The target was methylated-DNA--protein-cysteine methyltransferase from Marinomonas.

Target sequence: MTNQPIDRFKSQVLLILSEIPKGECIAYGELAKLAGFPGYARQVGQLMKNLPKDTKLPWHRVVNAQRRISFAENTDGYLRQKERLEQEGWLIVGTRLTNHTPPSRQKPEQSQ

Starting nanobody sequence: QVQLVESGGGLVQPGGSLRLSCAASGFRLLFSRSTWVRQAPGKGPEWIADILGLGSYYRDDSTKGRFTISRDNAKNTLYLQMTSLKPEDTALYYCTAKPLYFRPPSGGETYRGPGTQVTVSS

The two are predicted to dock like this:
């Protein structure tokens, strides 16, 4: 039995992932659709989980359909993703991505 | 700025072929659901075909396989290859695109070009 759909799935998800622009995000389900595999959101999540620890792929730009970081707040995964998203101009409250400020328009930090 | 600009329309004889182009700027078509739509005078818009990402495309059977949608990711351009053209294909052809990635305050918008005229006549 071949794993052709799984092999194509991985390569196409990684291709899409590598092309997500800085400052943009996409939901797991939409990433799966763009890769040609609608309905494979859970499998996209598993693929992200299995990426090499030293990957340069922008896994941090993938969030859930509610525009939230999927890691529980204050876990190592959450903190790593939050930091990378904030460096790209995202404003995050709890796990939710609430706003984006382009670097050229960034204002002095407000309390939070 | 987001922009879609169609080209490649014109006057063609029945049985002829045309290739329409839709050049996108300000966003990537690879991350979009992109469509071709036509509208003849006095008629409502008619969806022809769409393409989404790397694997999915549809086309309406009303063209009976004569039209094919494609995309060149390097040029960020959507195409409609039209063959065996008939007088009833005469219409304004335009593209639309809806990016699937987001960045507030923008997101979820469908963009549309001004269109290119195709006239099929003897």

All structures and effects on binding were computed rather than measured, and may be mistaken.

The first design made two edits in the binder's CDR3, Y101L and P104A. Tyr101 had rested against the target's Pro21 and Glu24, and Pro104 against Trp90. Predicted affinity increased, and this became the parent sequence. Leu101 kept the tyrosine's partners and added the target's Ile20 and Ile26, while the binder's backbone at Ala104 and Pro105 hydrogen-bonded to target Arg67. A closer hydrophobic fit, a freer backbone or both may have helped.

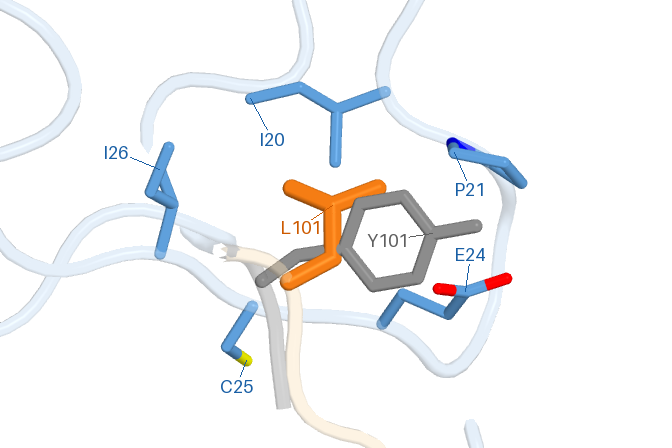
Y101L is shown beside target Ile20, Pro21, Glu24 and Ile26, with the old side chain gray, the new one orange and target residues blue. These views use one predicted model apiece and draw its polar contacts as dashes; the text goes by what most predictions agree on, which may be fewer bonds.

Next came R103F and G108N. Arg103 had formed a salt bridge with the target's Glu24 and a backbone hydrogen bond to His100, while Gly108 had no stable partner. The pair was predicted to be harmful. Phe103 lay against target His100, Pro102 and Arg105, which apparently did not offset the polar bonds and neighboring packing that were lost.

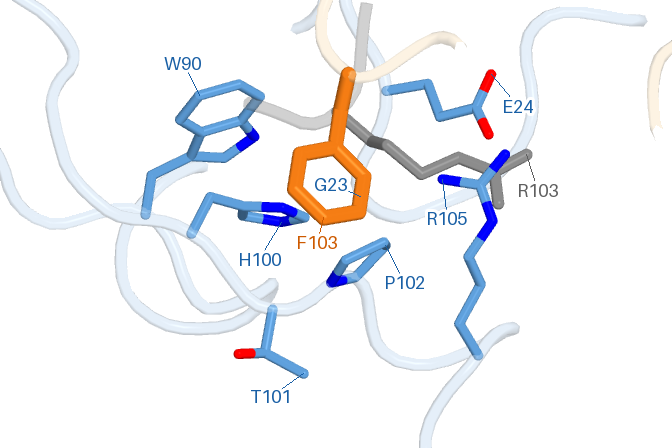
R103F is shown with target Glu24, His100, Pro102 and Arg105.

G53V and R103Y changed the same arginine along with a CDR2 glycine that grazed the target's Leu34. This design was far inferior by the score. It could not be placed reliably on the target, so no contacts could explain the result.

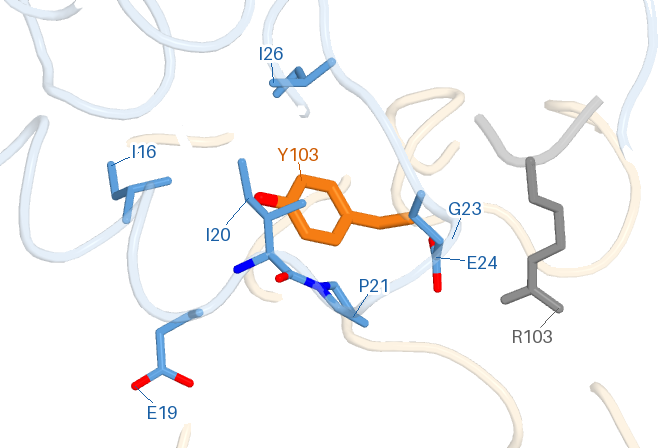
R103Y is overlaid on the parent's pose near target Pro21, Gly23 and Glu24.

A104Y and G107Q replaced an alanine whose backbone bonded to target Arg67 and a glycine without lasting contacts. Predicted affinity was essentially unchanged. Tyr104 spread over the target's Trp90, Thr98, Asn99 and His100 and made new hydrogen bonds, but the loop's backbone bonds to Arg67 and His100 disappeared, suggesting an even trade.

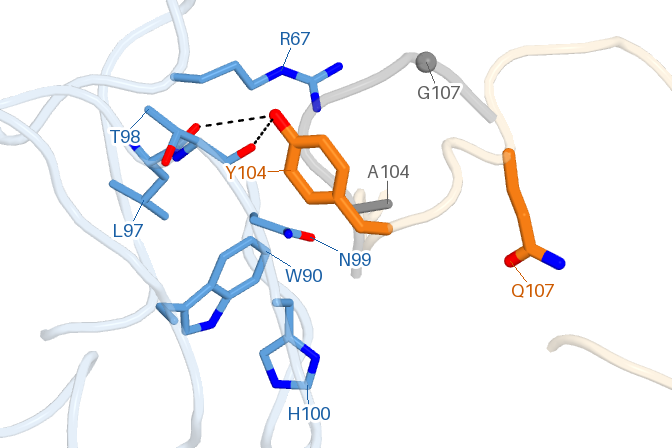
A104Y and G107Q appear with target Arg67, Trp90 and Leu97 through His100.

Another design combined L54F and F102Y. In CDR2, Leu54 had touched the target's Gln12. Phe102 had shared a backbone hydrogen bond with target Cys25, its ring nestled among Ile26, Val63, Arg67, Trp90 and Leu97. The edits were expected to reduce affinity. Phe54 gained helix contacts, but Tyr102 bonded to the backbone of target Ala65 and left Trp90 and Leu97. Its hydroxyl may have drawn the ring out of a favorable hydrophobic seat.

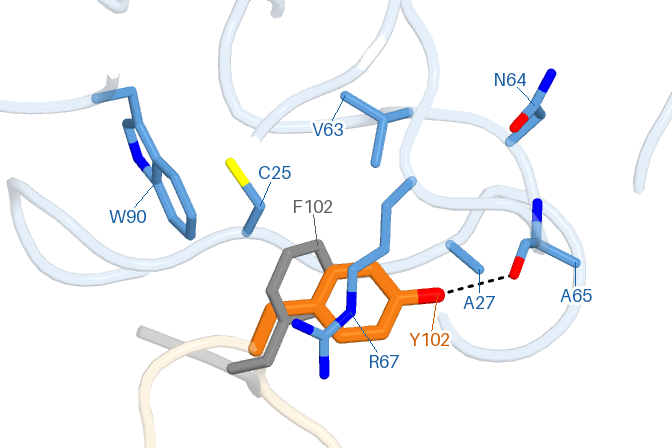
F102Y is shown among target Cys25, Val63, Ala65, Arg67 and Trp90.

G53L and A104I altered the glycine near target Leu34 and the alanine bonded to Arg67. Predicted affinity decreased sharply. Ile104 kept that bond and Leu53 reached the target's Ile16 and Leu34, but binder Arg28 lost its salt bridge to target Glu19. Bulk at position 53 may have displaced neighboring loops.

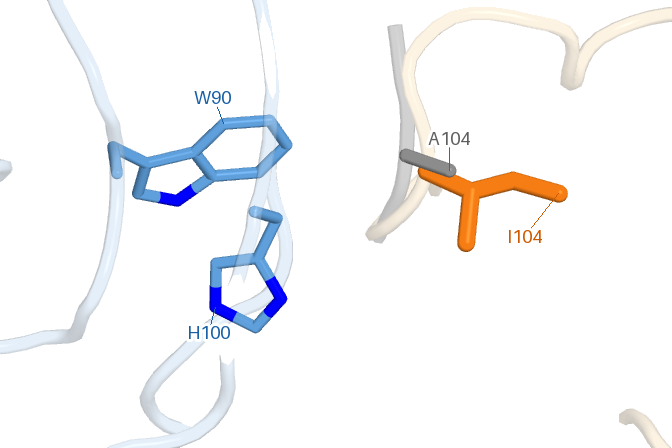
A104I is shown with target Trp90 and His100.

L101D and F102R put charges where the leucine had met the target's Ile20, Pro21, Glu24 and Ile26 and the phenylalanine had occupied the pocket by Val63 and Trp90. They were predicted to be very harmful. The binder shifted, Asp101 made almost no contact, and Arg102 paired with target Glu24 while losing the Cys25 bond. These largely nonpolar sites probably could not repay the cost of stripping water from charged groups.

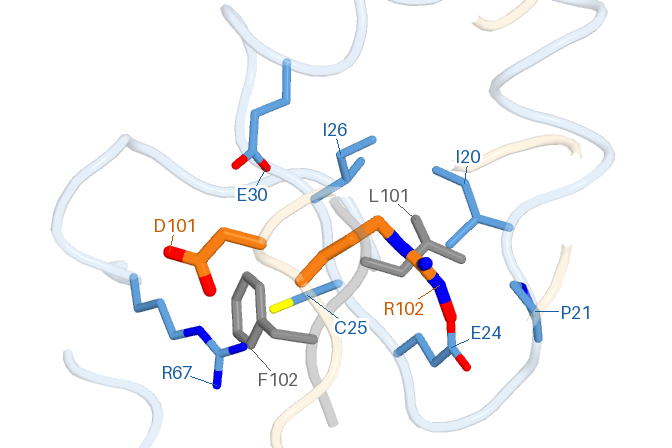
F102R and L101D appear with target Ile20, Glu24, Ile26 and Glu30.

F102V and P105K changed the pocket phenylalanine and a proline that touched the target's Arg67, Thr98 and Asn99. By the score, the result was inferior to the parent sequence. Val102 kept its backbone bond but reached only target Cys25 and Arg67, and Lys105 found no steady partner. Lost packing at either position could have been responsible.

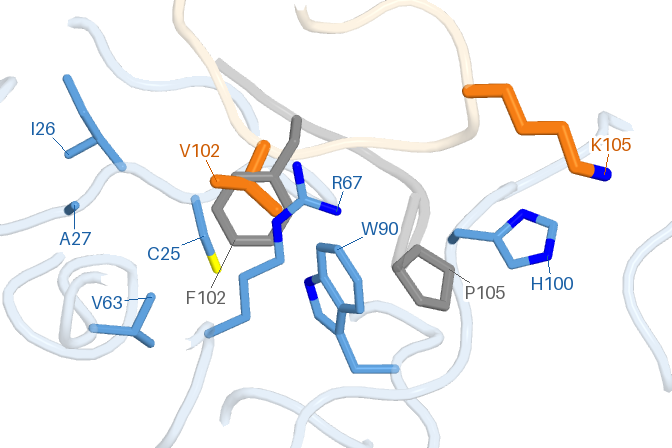
F102V and P105K appear with target Cys25, Val63, Arg67 and Trp90.

In CDR1, F31N removed a ring lying on the target's Ile16, Glu19 and Ile20, while G108S changed a noncontacting CDR3 glycine. The pair was predicted to be harmless, with no clear gain. Asn31 only brushed the target and Ser108 stayed free, so the ring may have contributed less than its contacts suggested.

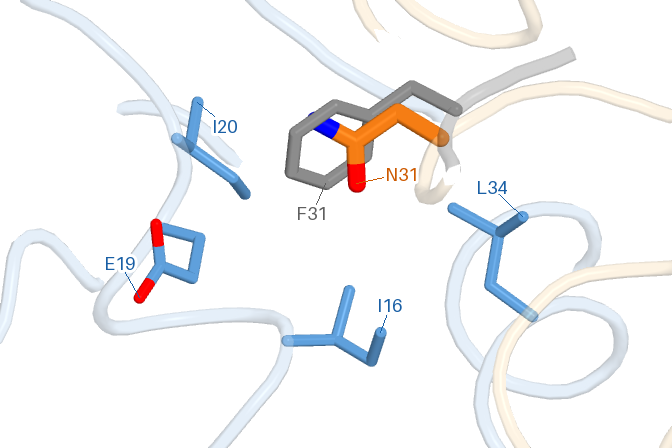
F31N is shown with target Ile16, Glu19, Ile20 and Leu34.

G53E and F102Y revisited the glycine beside target Leu34 and the ring beside Val63 and Trp90. A large decrease in predicted affinity followed, and no dependable binding arrangement emerged. Valine, leucine and glutamate at position 53 had now all accompanied large losses, suggesting a need for glycine's size or flexibility, although none was tested alone.

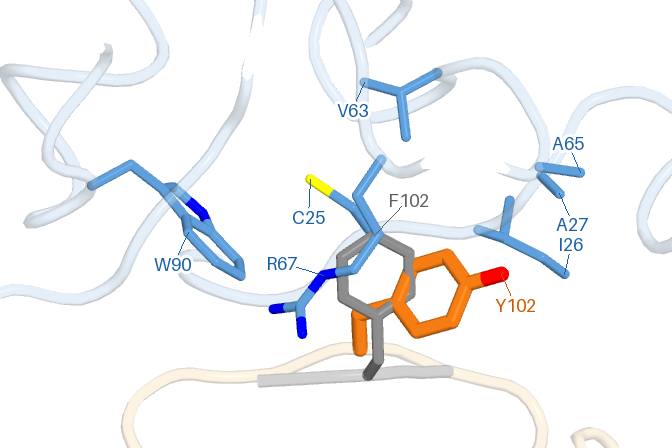
F102Y is shown with target Cys25, Ile26, Val63 and Trp90.

L100A and L101K replaced adjacent CDR3 leucines, the first touching target Leu34 and the second the patch around Ile20 and Ile26. This was expected to reduce affinity. Neither new residue held a contact, the binder moved, and its Phe102 lost both the bond to target Cys25 and contact with Trp90. The leucines probably helped position that ring.

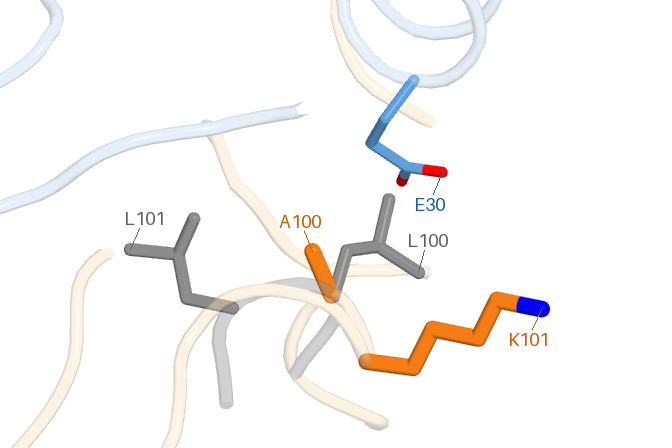
L101K and L100A appear near target Glu30, with the old binder overlaid on the new pose.

R103S and P105R removed the arginine paired with target Glu24 and the proline beside Thr98 and Asn99. The design was superior by the score and became the parent sequence. Neither new residue engaged the target firmly, but binder Ala104 exchanged its bond to target Arg67 for packing against Trp90 and Asn99. The loop may have settled more comfortably, though the contacts did not clearly explain the gain.

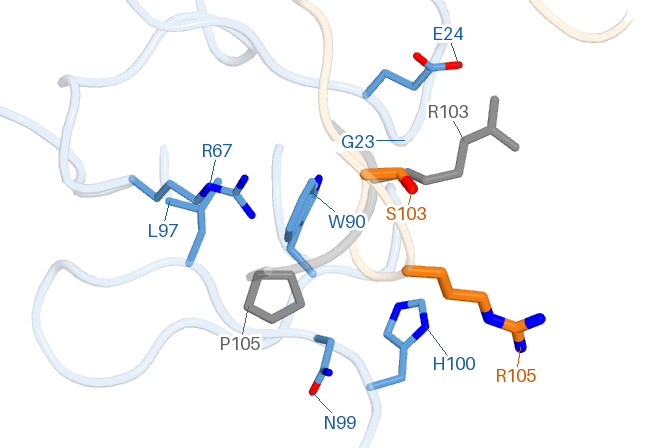
R103S and P105R appear with target Glu24, Arg67, Trp90 and Asn99.

L30I and S106G changed a CDR1 leucine touching target Ile16 and a CDR3 serine with no regular partner. Predicted affinity decreased. Ile30 lost Ile16, and binder Ala104 moved from target Asn99 toward Gly23 and Gly89. Either the altered branching or a looser CDR3 could have been the cause.

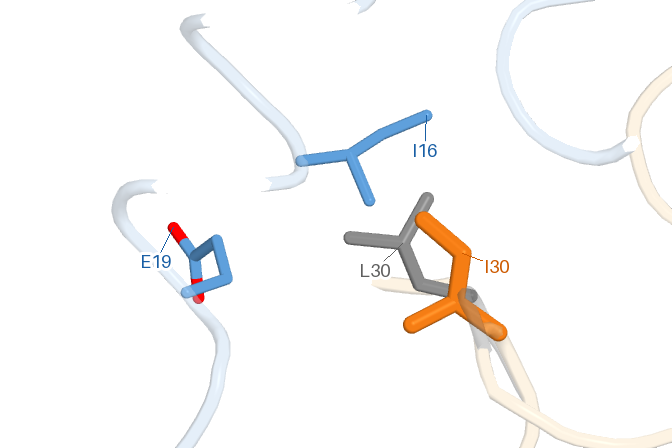
L30I is shown beside target Ile16 and Glu19.

R105Y and G108P edited two CDR3 residues that lacked persistent target contacts. The combination was predicted to be strongly harmful. Tyr105 merely skimmed target His100, and Pro108 skimmed Arg67, which explained little. Proline might have restricted the loop's shape, since serine at 108 had been tolerated.

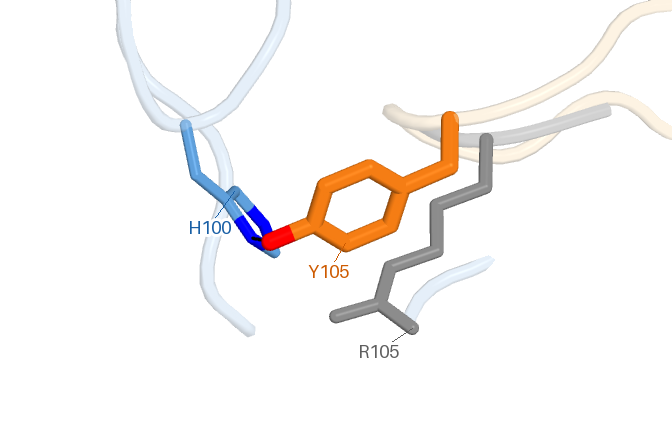
R105Y is shown near target His100.

L52V and F102V shortened a CDR2 leucine lying against the target's Lys33 and Leu34, along with the pocket phenylalanine. The design was about level with the parent sequence by the score and was not kept. Val52 retained both partners, whereas Val102 kept the Cys25 bond but lost most pocket contacts. A benefit at 52 may have masked a cost at 102.

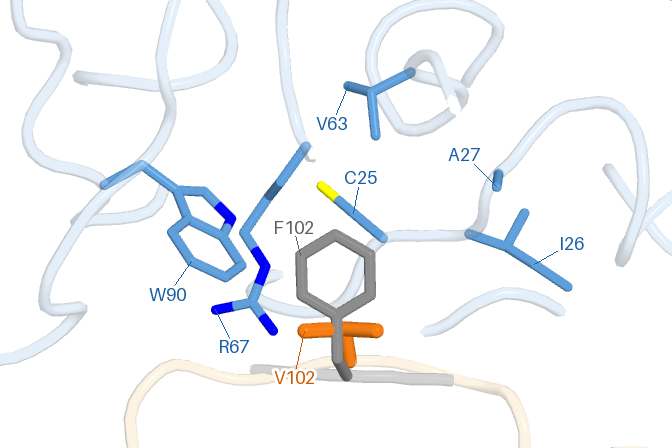
F102V is shown among target Cys25, Ile26, Val63, Arg67 and Trp90.

L30I and L52V were then combined, at the leucines touching target Ile16 and target Lys33 and Leu34, respectively. Together they were expected to enhance affinity, and both entered the parent sequence. Their partners stayed the same, so the beta-branched side chains may simply have fitted the helices better. Because L30I had fared differently alongside S106G, its effect could not be read from either pair.

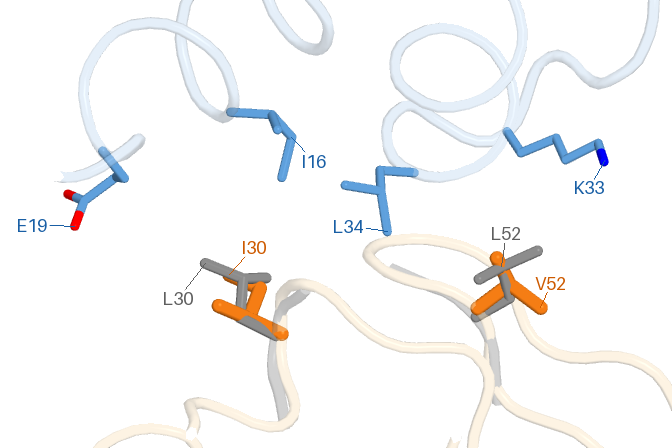
L52V and L30I appear with target Ile16, Glu19, Lys33 and Leu34.

G55I and F102V changed a CDR2 glycine without stable contacts and the ring seated by target Val63, Trp90 and Leu97. Predicted affinity decreased greatly. Val102 filled less of the pocket, and although Ile55 reached target Pro38, the binder lost contacts with Gln12, Ile16 and Glu19. Since other F102V designs had suffered less, bulk at 55 probably added to the damage.

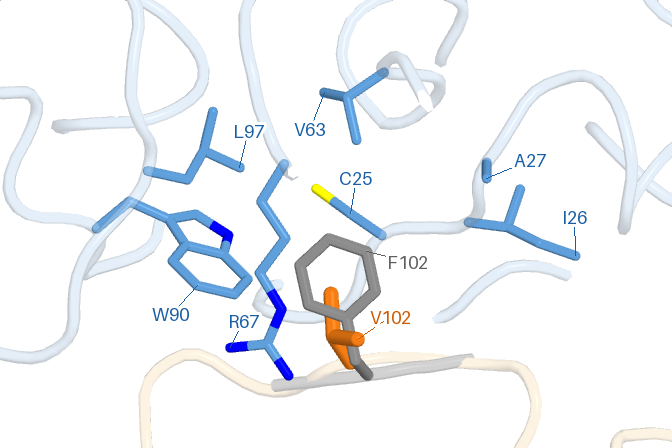
F102V is shown with target Cys25, Val63, Trp90 and Leu97.

L100K and L101W replaced the leucines that touched the target's Glu30 and Leu34, and its Ile20, Glu24 and Ile26. The score rated this design far inferior. Lys100 formed a salt bridge with target Glu30 and Trp101 hydrogen-bonded to Glu24, but the binder shifted and lost helix contacts from Ile30, Val52 and Leu54. The new polar bonds apparently came at the expense of the wider fit.

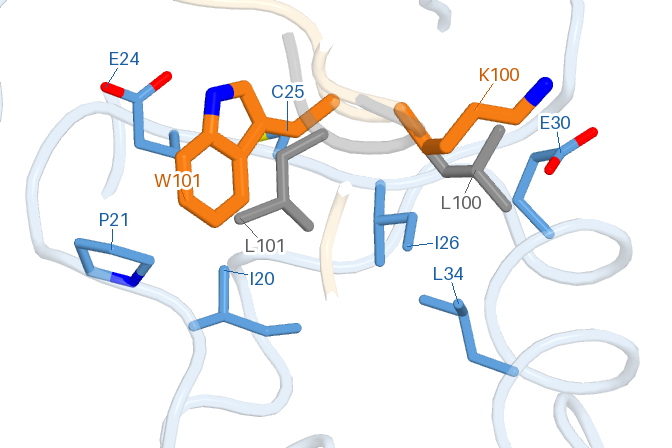
L101W and L100K appear with target Pro21, Glu24, Glu30 and Leu34.

The best design overall carried L30I, L52V, Y101L, R103S, P104A and P105R. It was far superior to the starting nanobody by the score, and its interface was modelled with confidence.

Final sequence: QVQLVESGGGLVQPGGSLRLSCAASGFRLIFSRSTWVRQAPGKGPEWIADIVGLGSYYRDDSTKGRFTISRDNAKNTLYLQMTSLKPEDTALYYCTAKPLLFSARSGGETYRGPGTQVTVSS

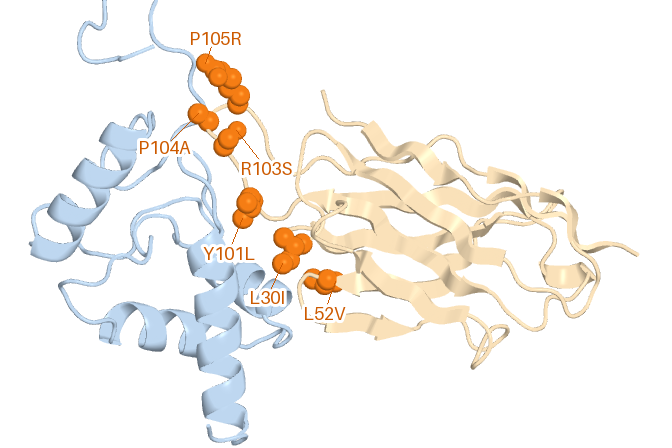
The whole final complex is shown with the target pale blue, the binder pale orange and side chains that differ from the start as orange spheres.

Against this target, the predictions favored a mostly hydrophobic interface built from closely fitting side chains. In the binder's CDR3, they favored Phe102 in the pocket lined by target Ile26, Val63, Trp90 and Leu97, with its backbone bonded to Cys25. Beside it, the binder did best with leucines at 100 and 101 and small residues at 103 and 104, although tyrosine at 104 was tolerated. The target's helices were covered by the binder's aliphatic Ile30, Val52 and Leu54 and its apparently replaceable Phe31, while Arg28 supplied a salt bridge to target Glu19.

The predictions disfavored replacing binder Gly53 or Gly55, putting charges at 100 to 102, and introducing tyrosine at 102, aromatics at 103 or 105, or proline at 108. Because all edits came in pairs, these preferences remained inferences. Repeatedly, a new local contact brought no predicted gain when existing contacts elsewhere were lost with it.